Substitutions in an antibody Fv designed against a helix-turn-helix transcriptional regulator

Target, a helix-turn-helix transcriptional regulator from Alphaproteobacteria (possibly a single domain): MPKVADTSEHERDLGKLGDAIRARRQALKVSQEALADAAGINRTHMGEVERGKRNISFMSIVKIATAMDAKASDIIAEAGL

Starting Fv, with heavy (HC) and light (LC) chains each numbered sequentially: VH: EVQLVQSGAEVKKPGSSVKVSCKASGGTFKKSTISWVRQAPGQGLEWMGVIYLNLGVTNYAQKFQGRVTITADESTSTAYMELSSLRSEDTAVYYCARRPDDPGPRGSLAYWGQGTLVTVSS VL: NFMLTQPHSVSESPGKTVTISCTRSSGSISSNYIQWYQQRPGSAPTTVIYDYSNRPSGVPDRFSGSIDSSSNSASLTISGLKTEDEADYYCQSVDTSTMVYVFGGGTKLTVL

Folding the sequences together gives this model.
Amino acid sequence: MPKVADTSEHERDLGKLGDAIRARRQALKVSQEALADAAGINRTHMGEVERGKRNISFMSIVKIATAMDAKASDIIAEAGL
Amino acid sequence: EVQLVQSGAEVKKPGSSVKVSCKASGGTFKKSTISWVRQAPGQGLEWMGVIYLNLGVTNYAQKFQGRVTITADESTSTAYMELSSLRSEDTAVYYCARRPDDPGPRGSLAYWGQGTLVTVSS
Amino acid sequence: NFMLTQPHSVSESPGKTVTISCTRSSGSISSNYIQWYQQRPGSAPTTVIYDYSNRPSGVPDRFSGSIDSSSNSASLTISGLKTEDEADYYCQSVDTSTMVYVFGGGTKLTVL
């Protein structure tokens, strides 16, 4: 059986994660730039993460969540993943 | 190991302001998140707001928006809560509380100050 | 924001088991972690359960936490009740759509 990696499935999952990150950041009224700096994430990468355009590592999810006083599991749950 | 020590009790007139301090020891103050919670006599806990020191932002409960200001001074490891336009209904014990520093219970207010009684009376 | 509703009071005899409920008004109980605090008279609150069911170091294992999706609630269960367990208990969550901390109204536990 060929491995059918549905590119739109990966894009949907990354989009859900990005939406959850953006929603929490906006509720805190924090800029993407400020969140990136607090998380130790490249500023350009943060924008791509929120738009679901970057396949983010688990450790980066942990860093972003920690900067927002959250656990990675909180962000993942909020994303519906 | 984290300890929070608050300023002493205050008696205030209606219409005035109060500023309560919360001095932290232990942990890394620069990365801390400090909430303020009050409790009127015989009543439950009421969250007022939070400061995220690593992000440099505050978030306030809507009820207190416009009357509360939460600040911090890194050089003294002290957070402050100022409540303006005091009314008799603002008579309460005011607590500062801090989340744990480790990756554990992030939504928990794990460390609490001893509380500061603010009495508002004419 | 959603609300968390607790019974006003509960009572039970020493050695028995009590359960304190915390019902969420809108949205799912499973969407946002629940913490439980104990507050003795004249003292600041202390955490007895975090993230639904975890105990901080030093909290006896007779304290446990759970959730029930069908009733949309969290529960604090205290078994082997002792007179020192007499206190007020609060559940708490964070509404992540606003980042507002939400407390239940509190439950007075009497140990008779």

All structures and binding outcomes described here are computational predictions, not measurements.

In trial 1, HC p.Leu55Met leaves predicted affinity about the same. The leucine, in CDR-H2, rests against target Ala67, whereas methionine reaches target Val30 and Ala38. One nonpolar contact seems to stand in for another, and the starting design remains the running best.

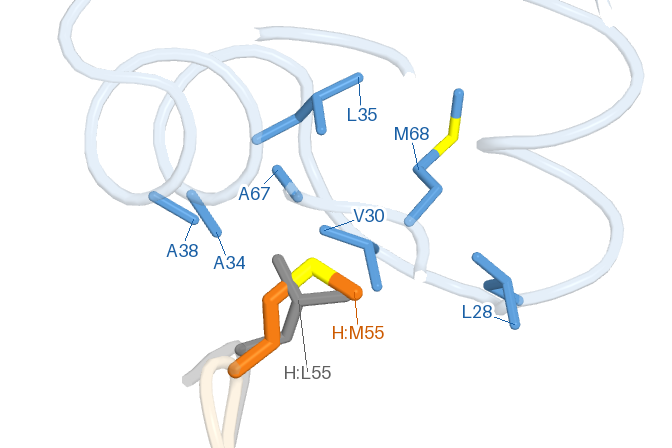
HC p.Leu55Met near target Val30, Ala38 and Ala67, with the old side chain in gray, the new one in orange and target residues in blue. Dashes in these pictures mark polar contacts in a single prediction; the text goes by what most predictions agree on, which may be fewer bonds.

Trial 2, HC p.Leu55Ile + LC p.Asp51Ser, gives a large predicted loss. Beforehand, HC Leu55 touches target Ala67, and LC Asp51 in CDR-L2 forms a salt bridge with target Lys71. The variant cannot be placed reliably on the target, so the size of the loss is unexplained.

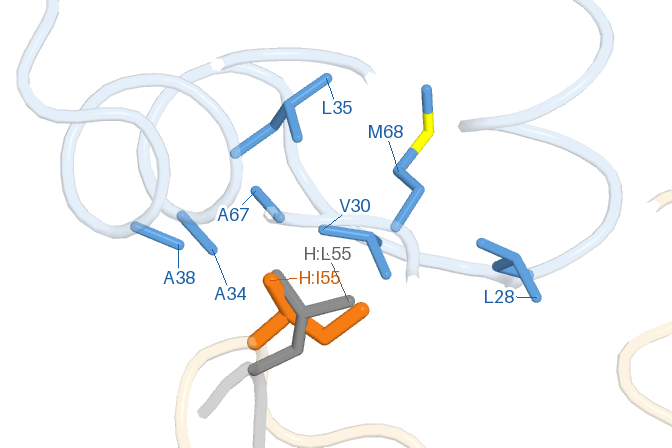
HC p.Leu55Ile near target Val30, Leu35 and Ala67.

With LC p.Asp51Arg + LC p.Thr96Asp in trial 3, the modelled interaction gets weaker. LC Asp51 originally pairs with target Lys71, while LC Thr96 in CDR-L3 lies against target Arg24 and Glu78 and hydrogen-bonds to the latter. Like charges could now face both target Lys71 and Glu78, although no dependable pose supports that inference.

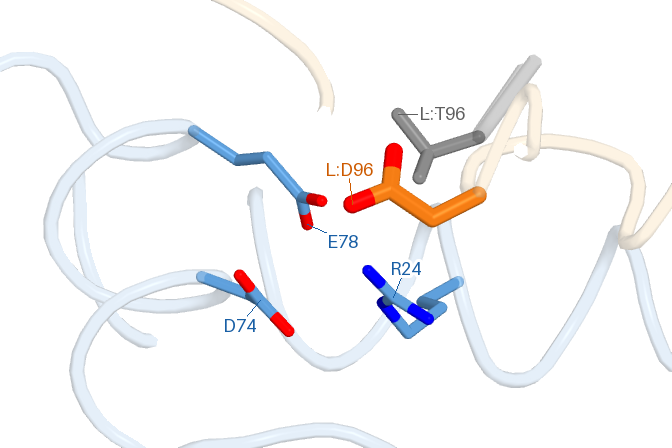
LC p.Thr96Asp, overlaid on the earlier pose, with target Arg24, Asp74 and Glu78.

Trial 4, HC p.Leu55Phe, comes out level with the running best. The ring keeps the contact with target Ala67 and adds target Val30, Leu35 and Ala38. However, HC Tyr52 loses target Asp69 and HC Val57 loses target Val30, which may cancel the benefit of wider hydrophobic coverage.

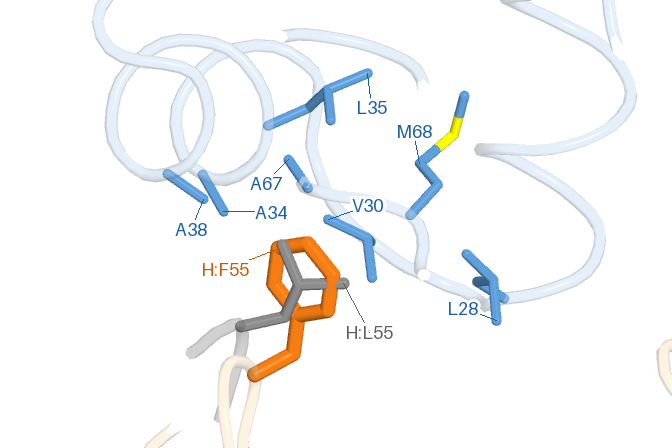
HC p.Leu55Phe with target Val30, Leu35, Ala38 and Ala67.

In trial 5, HC p.Arg106Gly + LC p.Asp51Asn makes little predicted difference. HC Arg106 in CDR-H3 lies across target Asp69, Ala70 and Lys71; glycine only grazes Asp69, and LC Asn51 has no lasting contact to replace the salt bridge. The Fv shifts, losing several other contacts while LC Ser30 and Tyr33 engage target Lys71 and HC Asn54 meets target Ala38, perhaps in compensation.

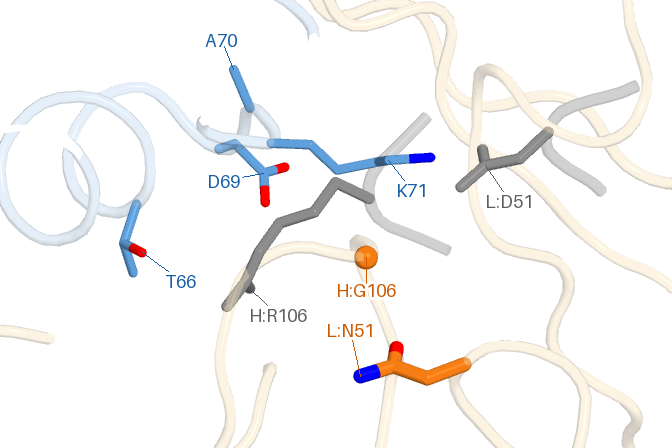
HC p.Arg106Gly + LC p.Asp51Asn with target Asp69, Ala70 and Lys71.

Trial 6, HC p.Leu55Lys + HC p.Arg99Glu, is expected to reduce affinity sharply. Lysine brings a charge to the nonpolar surface around target Ala67, and glutamate reverses the charge of the CDR-H3 residue that bridged to target Asp69. Either could be costly, but the new pose is too uncertain to tell.

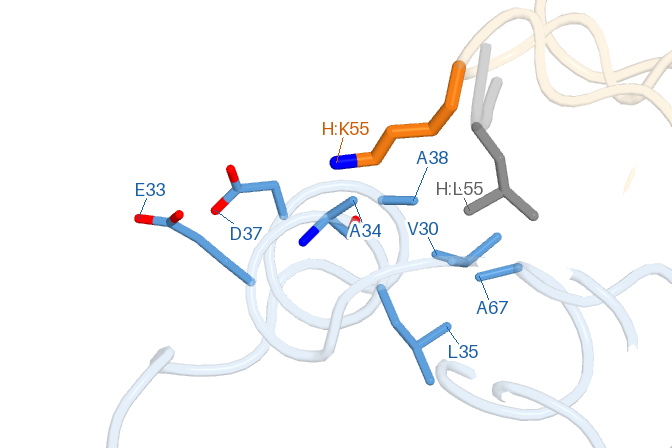
HC p.Leu55Lys, overlaid on the earlier pose, with target Val30, Leu35 and Ala67.

Predicted affinity is lower for trial 7, LC p.Ser97Val + LC p.Met99Asp.

Trial 7 alters CDR-L3, where LC Ser97 only brushes target Ala27 and LC Met99 nestles against target Arg24, Ala27 and Leu28. A short, charged aspartate probably suits that largely nonpolar contact poorly, but the pose is unresolved and the two effects are not separated.

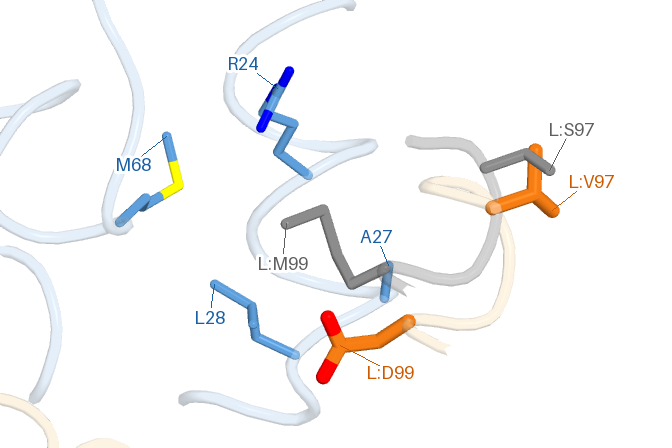
LC p.Ser97Val + LC p.Met99Asp with target Arg24, Ala27 and Leu28.

In trial 8, LC p.Asp51Gly + LC p.Tyr101Phe leaves the modelled interaction essentially unchanged. Neither ring at LC position 101 holds a steady target contact. The salt bridge to target Lys71 disappears, as do the contacts of LC Tyr33 with target Ser73 and Asp74 and the packing of LC Thr96 against target Glu78, suggesting that these contribute little overall.

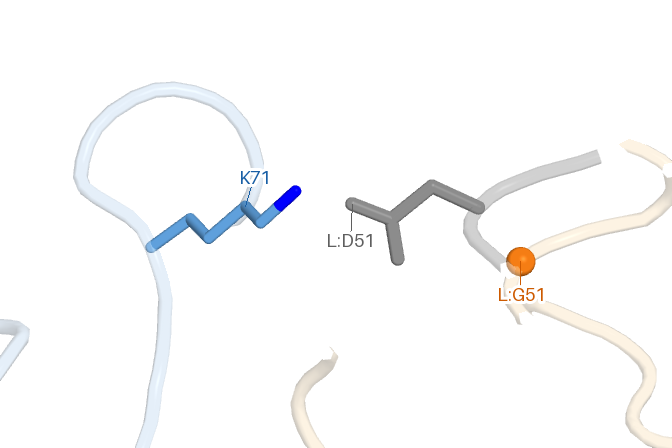
LC p.Asp51Gly with target Lys71.

Trial 9, HC p.Leu55Phe + LC p.Ser97Asp, comes out behind in the prediction. Phenylalanine alone is neutral in trial 4, which points to the aspartate, at least in this pairing. A carboxylate beside target Ala27 may be hard to accommodate, though no trustworthy pose shows its contacts.

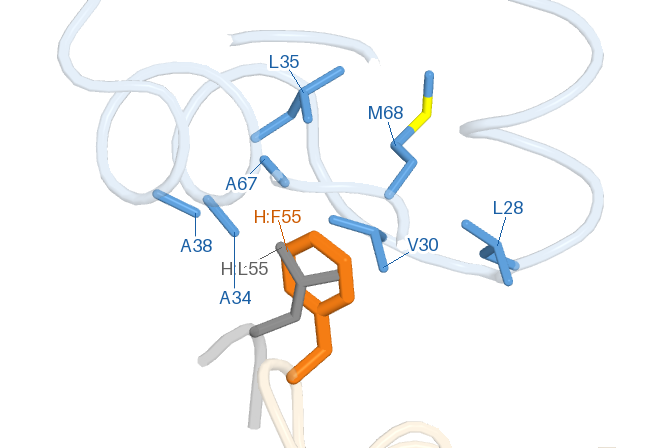
HC p.Leu55Phe with target Leu28, Val30, Leu35 and Ala67.

In trial 10, HC p.Arg99Leu + LC p.Tyr33Asn yields a predicted gain, and both substitutions are carried forward. HC Leu99 still lies against target Asp69, without the salt bridge. In CDR-L1, LC Tyr33 had a hydrogen bond to target Ser73 and leaned on target Asp74; the smaller asparagine instead hydrogen-bonds to Asp74. LC Met99 also loses touch with target Arg24. An amide donor suits a carboxylate, but the contacts do not reveal which substitution is responsible.

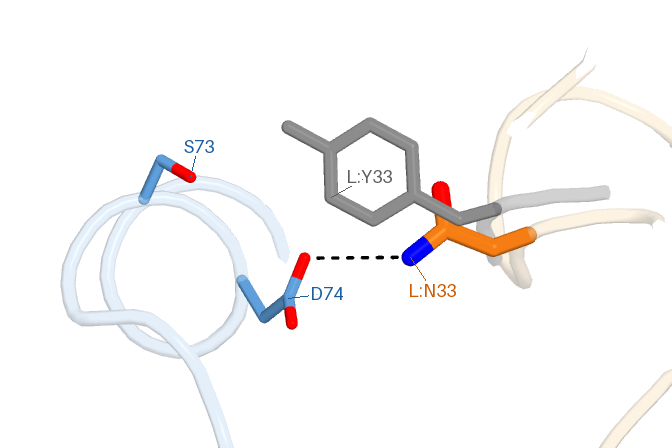
LC p.Tyr33Asn with target Ser73 and Asp74.

With HC p.Tyr52Arg in trial 11, the modelled interaction gets stronger, making this the running best. Arginine at this CDR-H2 position preserves the tyrosine's contact with target Leu28 and adds a salt bridge to target Asp69, while HC Leu55 picks up target Leu35. The gain belongs to this one substitution, plausibly because an aliphatic stem and a positive tip serve a nonpolar and an acidic neighbour at once.

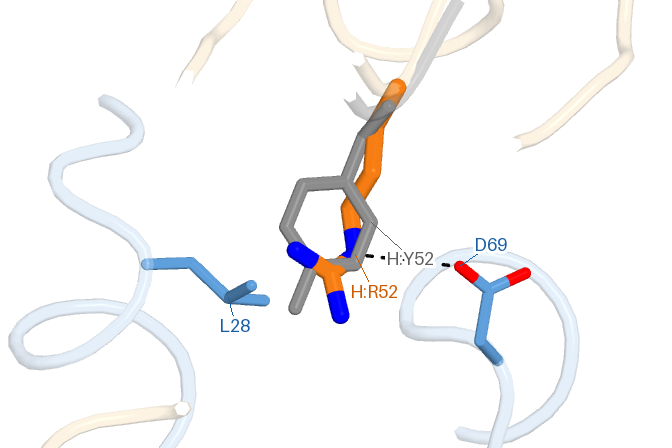
HC p.Tyr52Arg with target Leu28 and Asp69.

Trial 12, HC p.Gly104Tyr + LC p.Met99Val, falls far behind in the prediction. HC Gly104 in CDR-H3 scarcely reaches target Lys71, and LC Met99 covers target Ala27 and Leu28. Tyrosine might crowd or distort the loop and valine might be too short, but without a reliable pose both ideas are conjecture.

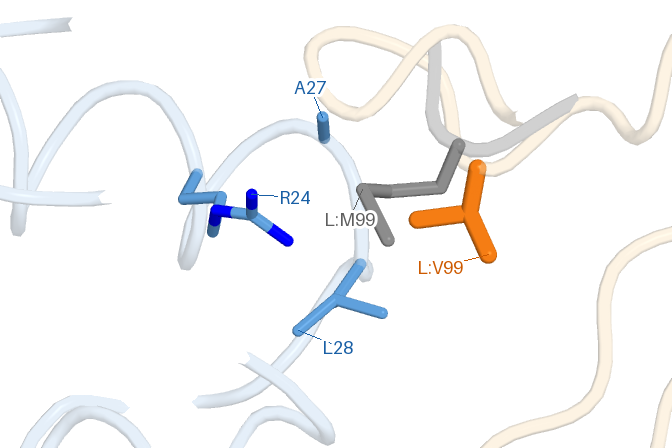
LC p.Met99Val, overlaid on the earlier pose, with target Arg24, Ala27 and Leu28.

In trial 13, HC p.Leu55Val has no clear effect on predicted affinity and is not kept. Leucine now touches target Val30 and Leu35, while the shorter valine reaches only Val30. The second contact appears dispensable.

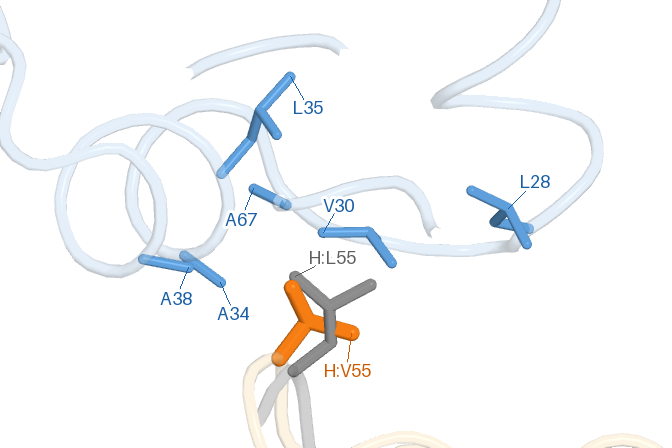
HC p.Leu55Val with target Val30 and Leu35.

Trial 14, LC p.Ser97Tyr, produces a large predicted loss. Where serine skims target Ala27, tyrosine presses against target Ala23, Arg24 and Ala27, and the Fv moves. New hydrogen bonds form, but HC Thr33 loses its packing against target Asp69, HC Arg52 leaves target Leu28, and HC Asn54 releases the backbone of target Ala67. The bulky ring seems to make its own contacts at the expense of the heavy chain's fit.

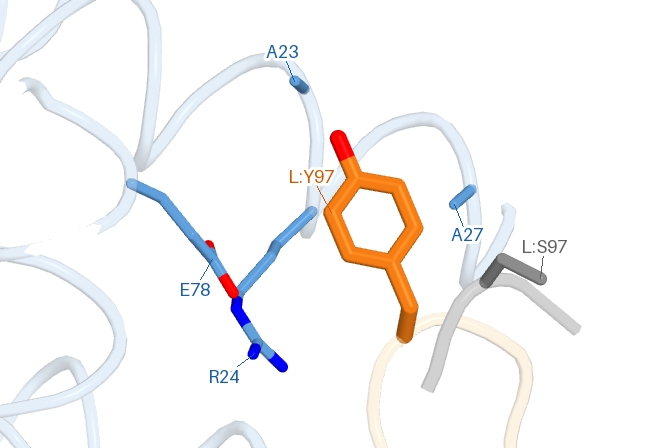
LC p.Ser97Tyr with target Ala23, Arg24 and Ala27, the earlier binder overlaid on the new pose.

In trial 15, HC p.Arg52Asn + LC p.Thr96Ile roughly ties in the prediction, so the running best stands. HC Asn52 hydrogen-bonds to target Asp69, giving up the salt bridge and the contact with target Leu28, and LC position 96 switches from target Arg24 to Glu78. Hydrogen bonds to the target backbone at Ala67 and Ala70 are also lost. A neutral donor may suffice for target Asp69, or the isoleucine may offset a loss.

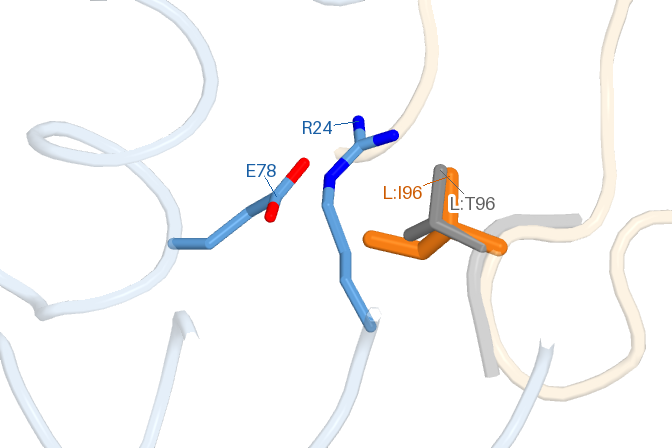
LC p.Thr96Ile with target Arg24 and Glu78.

For trial 16, HC p.Arg52Tyr + HC p.Arg106Thr, predicted affinity is lower. HC Tyr52 retains target Leu28 but cannot form the salt bridge. HC Thr106 abandons target Asp69, Ala70 and Lys71 for hydrogen bonds with target Arg24 and Asp74. Undoing trial 11 probably contributes, while the threonine's share is unknown.

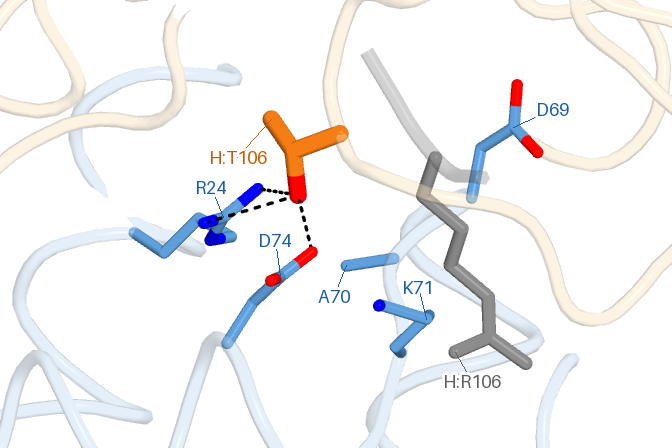
HC p.Arg106Thr with target Arg24, Asp69, Lys71 and Asp74, the earlier binder overlaid on the new pose.

Trial 17, HC p.Arg106Trp + LC p.Thr96Tyr, is expected to enhance affinity, and both substitutions are kept. HC Trp106 covers target Asp69, Ala70 and Lys71 as arginine did, without its hydrogen bond to the Ala70 backbone. LC Tyr96, like threonine, rests on target Arg24, and HC Thr33 loses its packing against target Asp69. Broad aromatic faces may cover the same residues more fully, though neither substitution is tested alone.

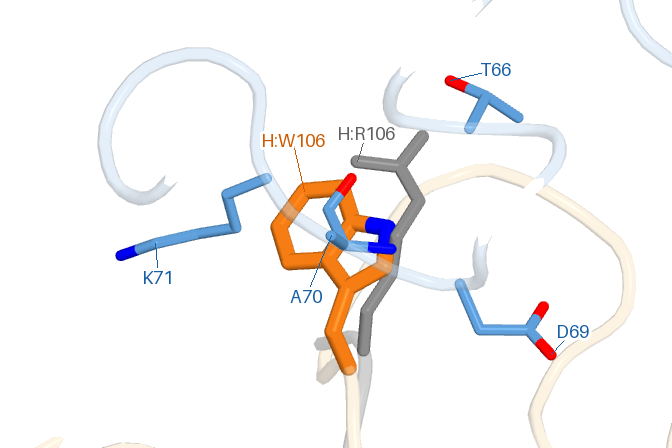
HC p.Arg106Trp with target Asp69, Ala70 and Lys71.

The overall best design carries HC p.Tyr52Arg + HC p.Arg99Leu + HC p.Arg106Trp + LC p.Tyr33Asn + LC p.Thr96Tyr. Its predicted affinity is far higher than that of the starting design, and its interface is modelled with moderate confidence.

Final Fv: VH: EVQLVQSGAEVKKPGSSVKVSCKASGGTFKKSTISWVRQAPGQGLEWMGVIRLNLGVTNYAQKFQGRVTITADESTSTAYMELSSLRSEDTAVYYCARLPDDPGPWGSLAYWGQGTLVTVSS VL: NFMLTQPHSVSESPGKTVTISCTRSSGSISSNNIQWYQQRPGSAPTTVIYDYSNRPSGVPDRFSGSIDSSSNSASLTISGLKTEDEADYYCQSVDYSTMVYVFGGGTKLTVL

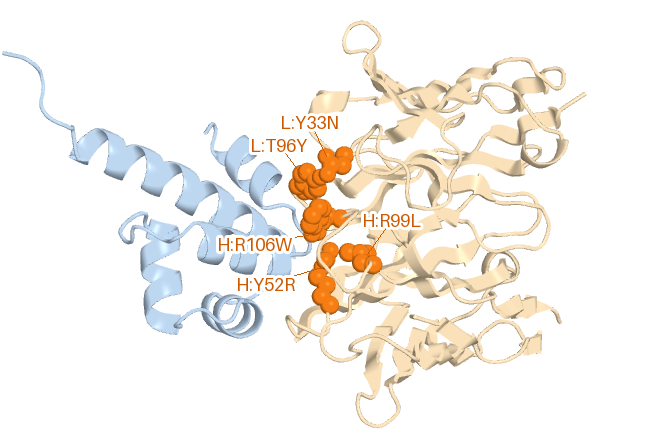
The final complex, with the target in pale blue, the binder in pale orange and side chains that differ from the start as orange spheres.

The predictions favor a binder that surrounds target Asp69, with a salt bridge from HC Arg52, a hydrogen bond from HC Thr33 and packing from HC Leu99 and Trp106. Only the arginine is shown to help on its own. The leucine and tryptophan arrive, respectively, with LC Asn33, a hydrogen-bond donor to target Asp74, and LC Tyr96, an aromatic partner for target Arg24.

They also favor nonpolar side chains at HC positions 55 and 57 near target Val30, with several sizes tolerated at 55, and methionine at LC position 99 over target Ala27 and Leu28. The bond from HC Asn54 to the target Ala67 backbone and the bridge from LC Asp51 to target Lys71 persist, although some variants lose them at no net predicted cost.

The clearest thing to avoid is a bulky ring at LC position 97, where no variant matches those with serine. Every pair that introduces an acid, whether in CDR-L3 or opposite target Asp69, also comes out behind in the prediction. Extra contacts appear to be of little use when they displace the heavy chain from target Leu28 and Asp69.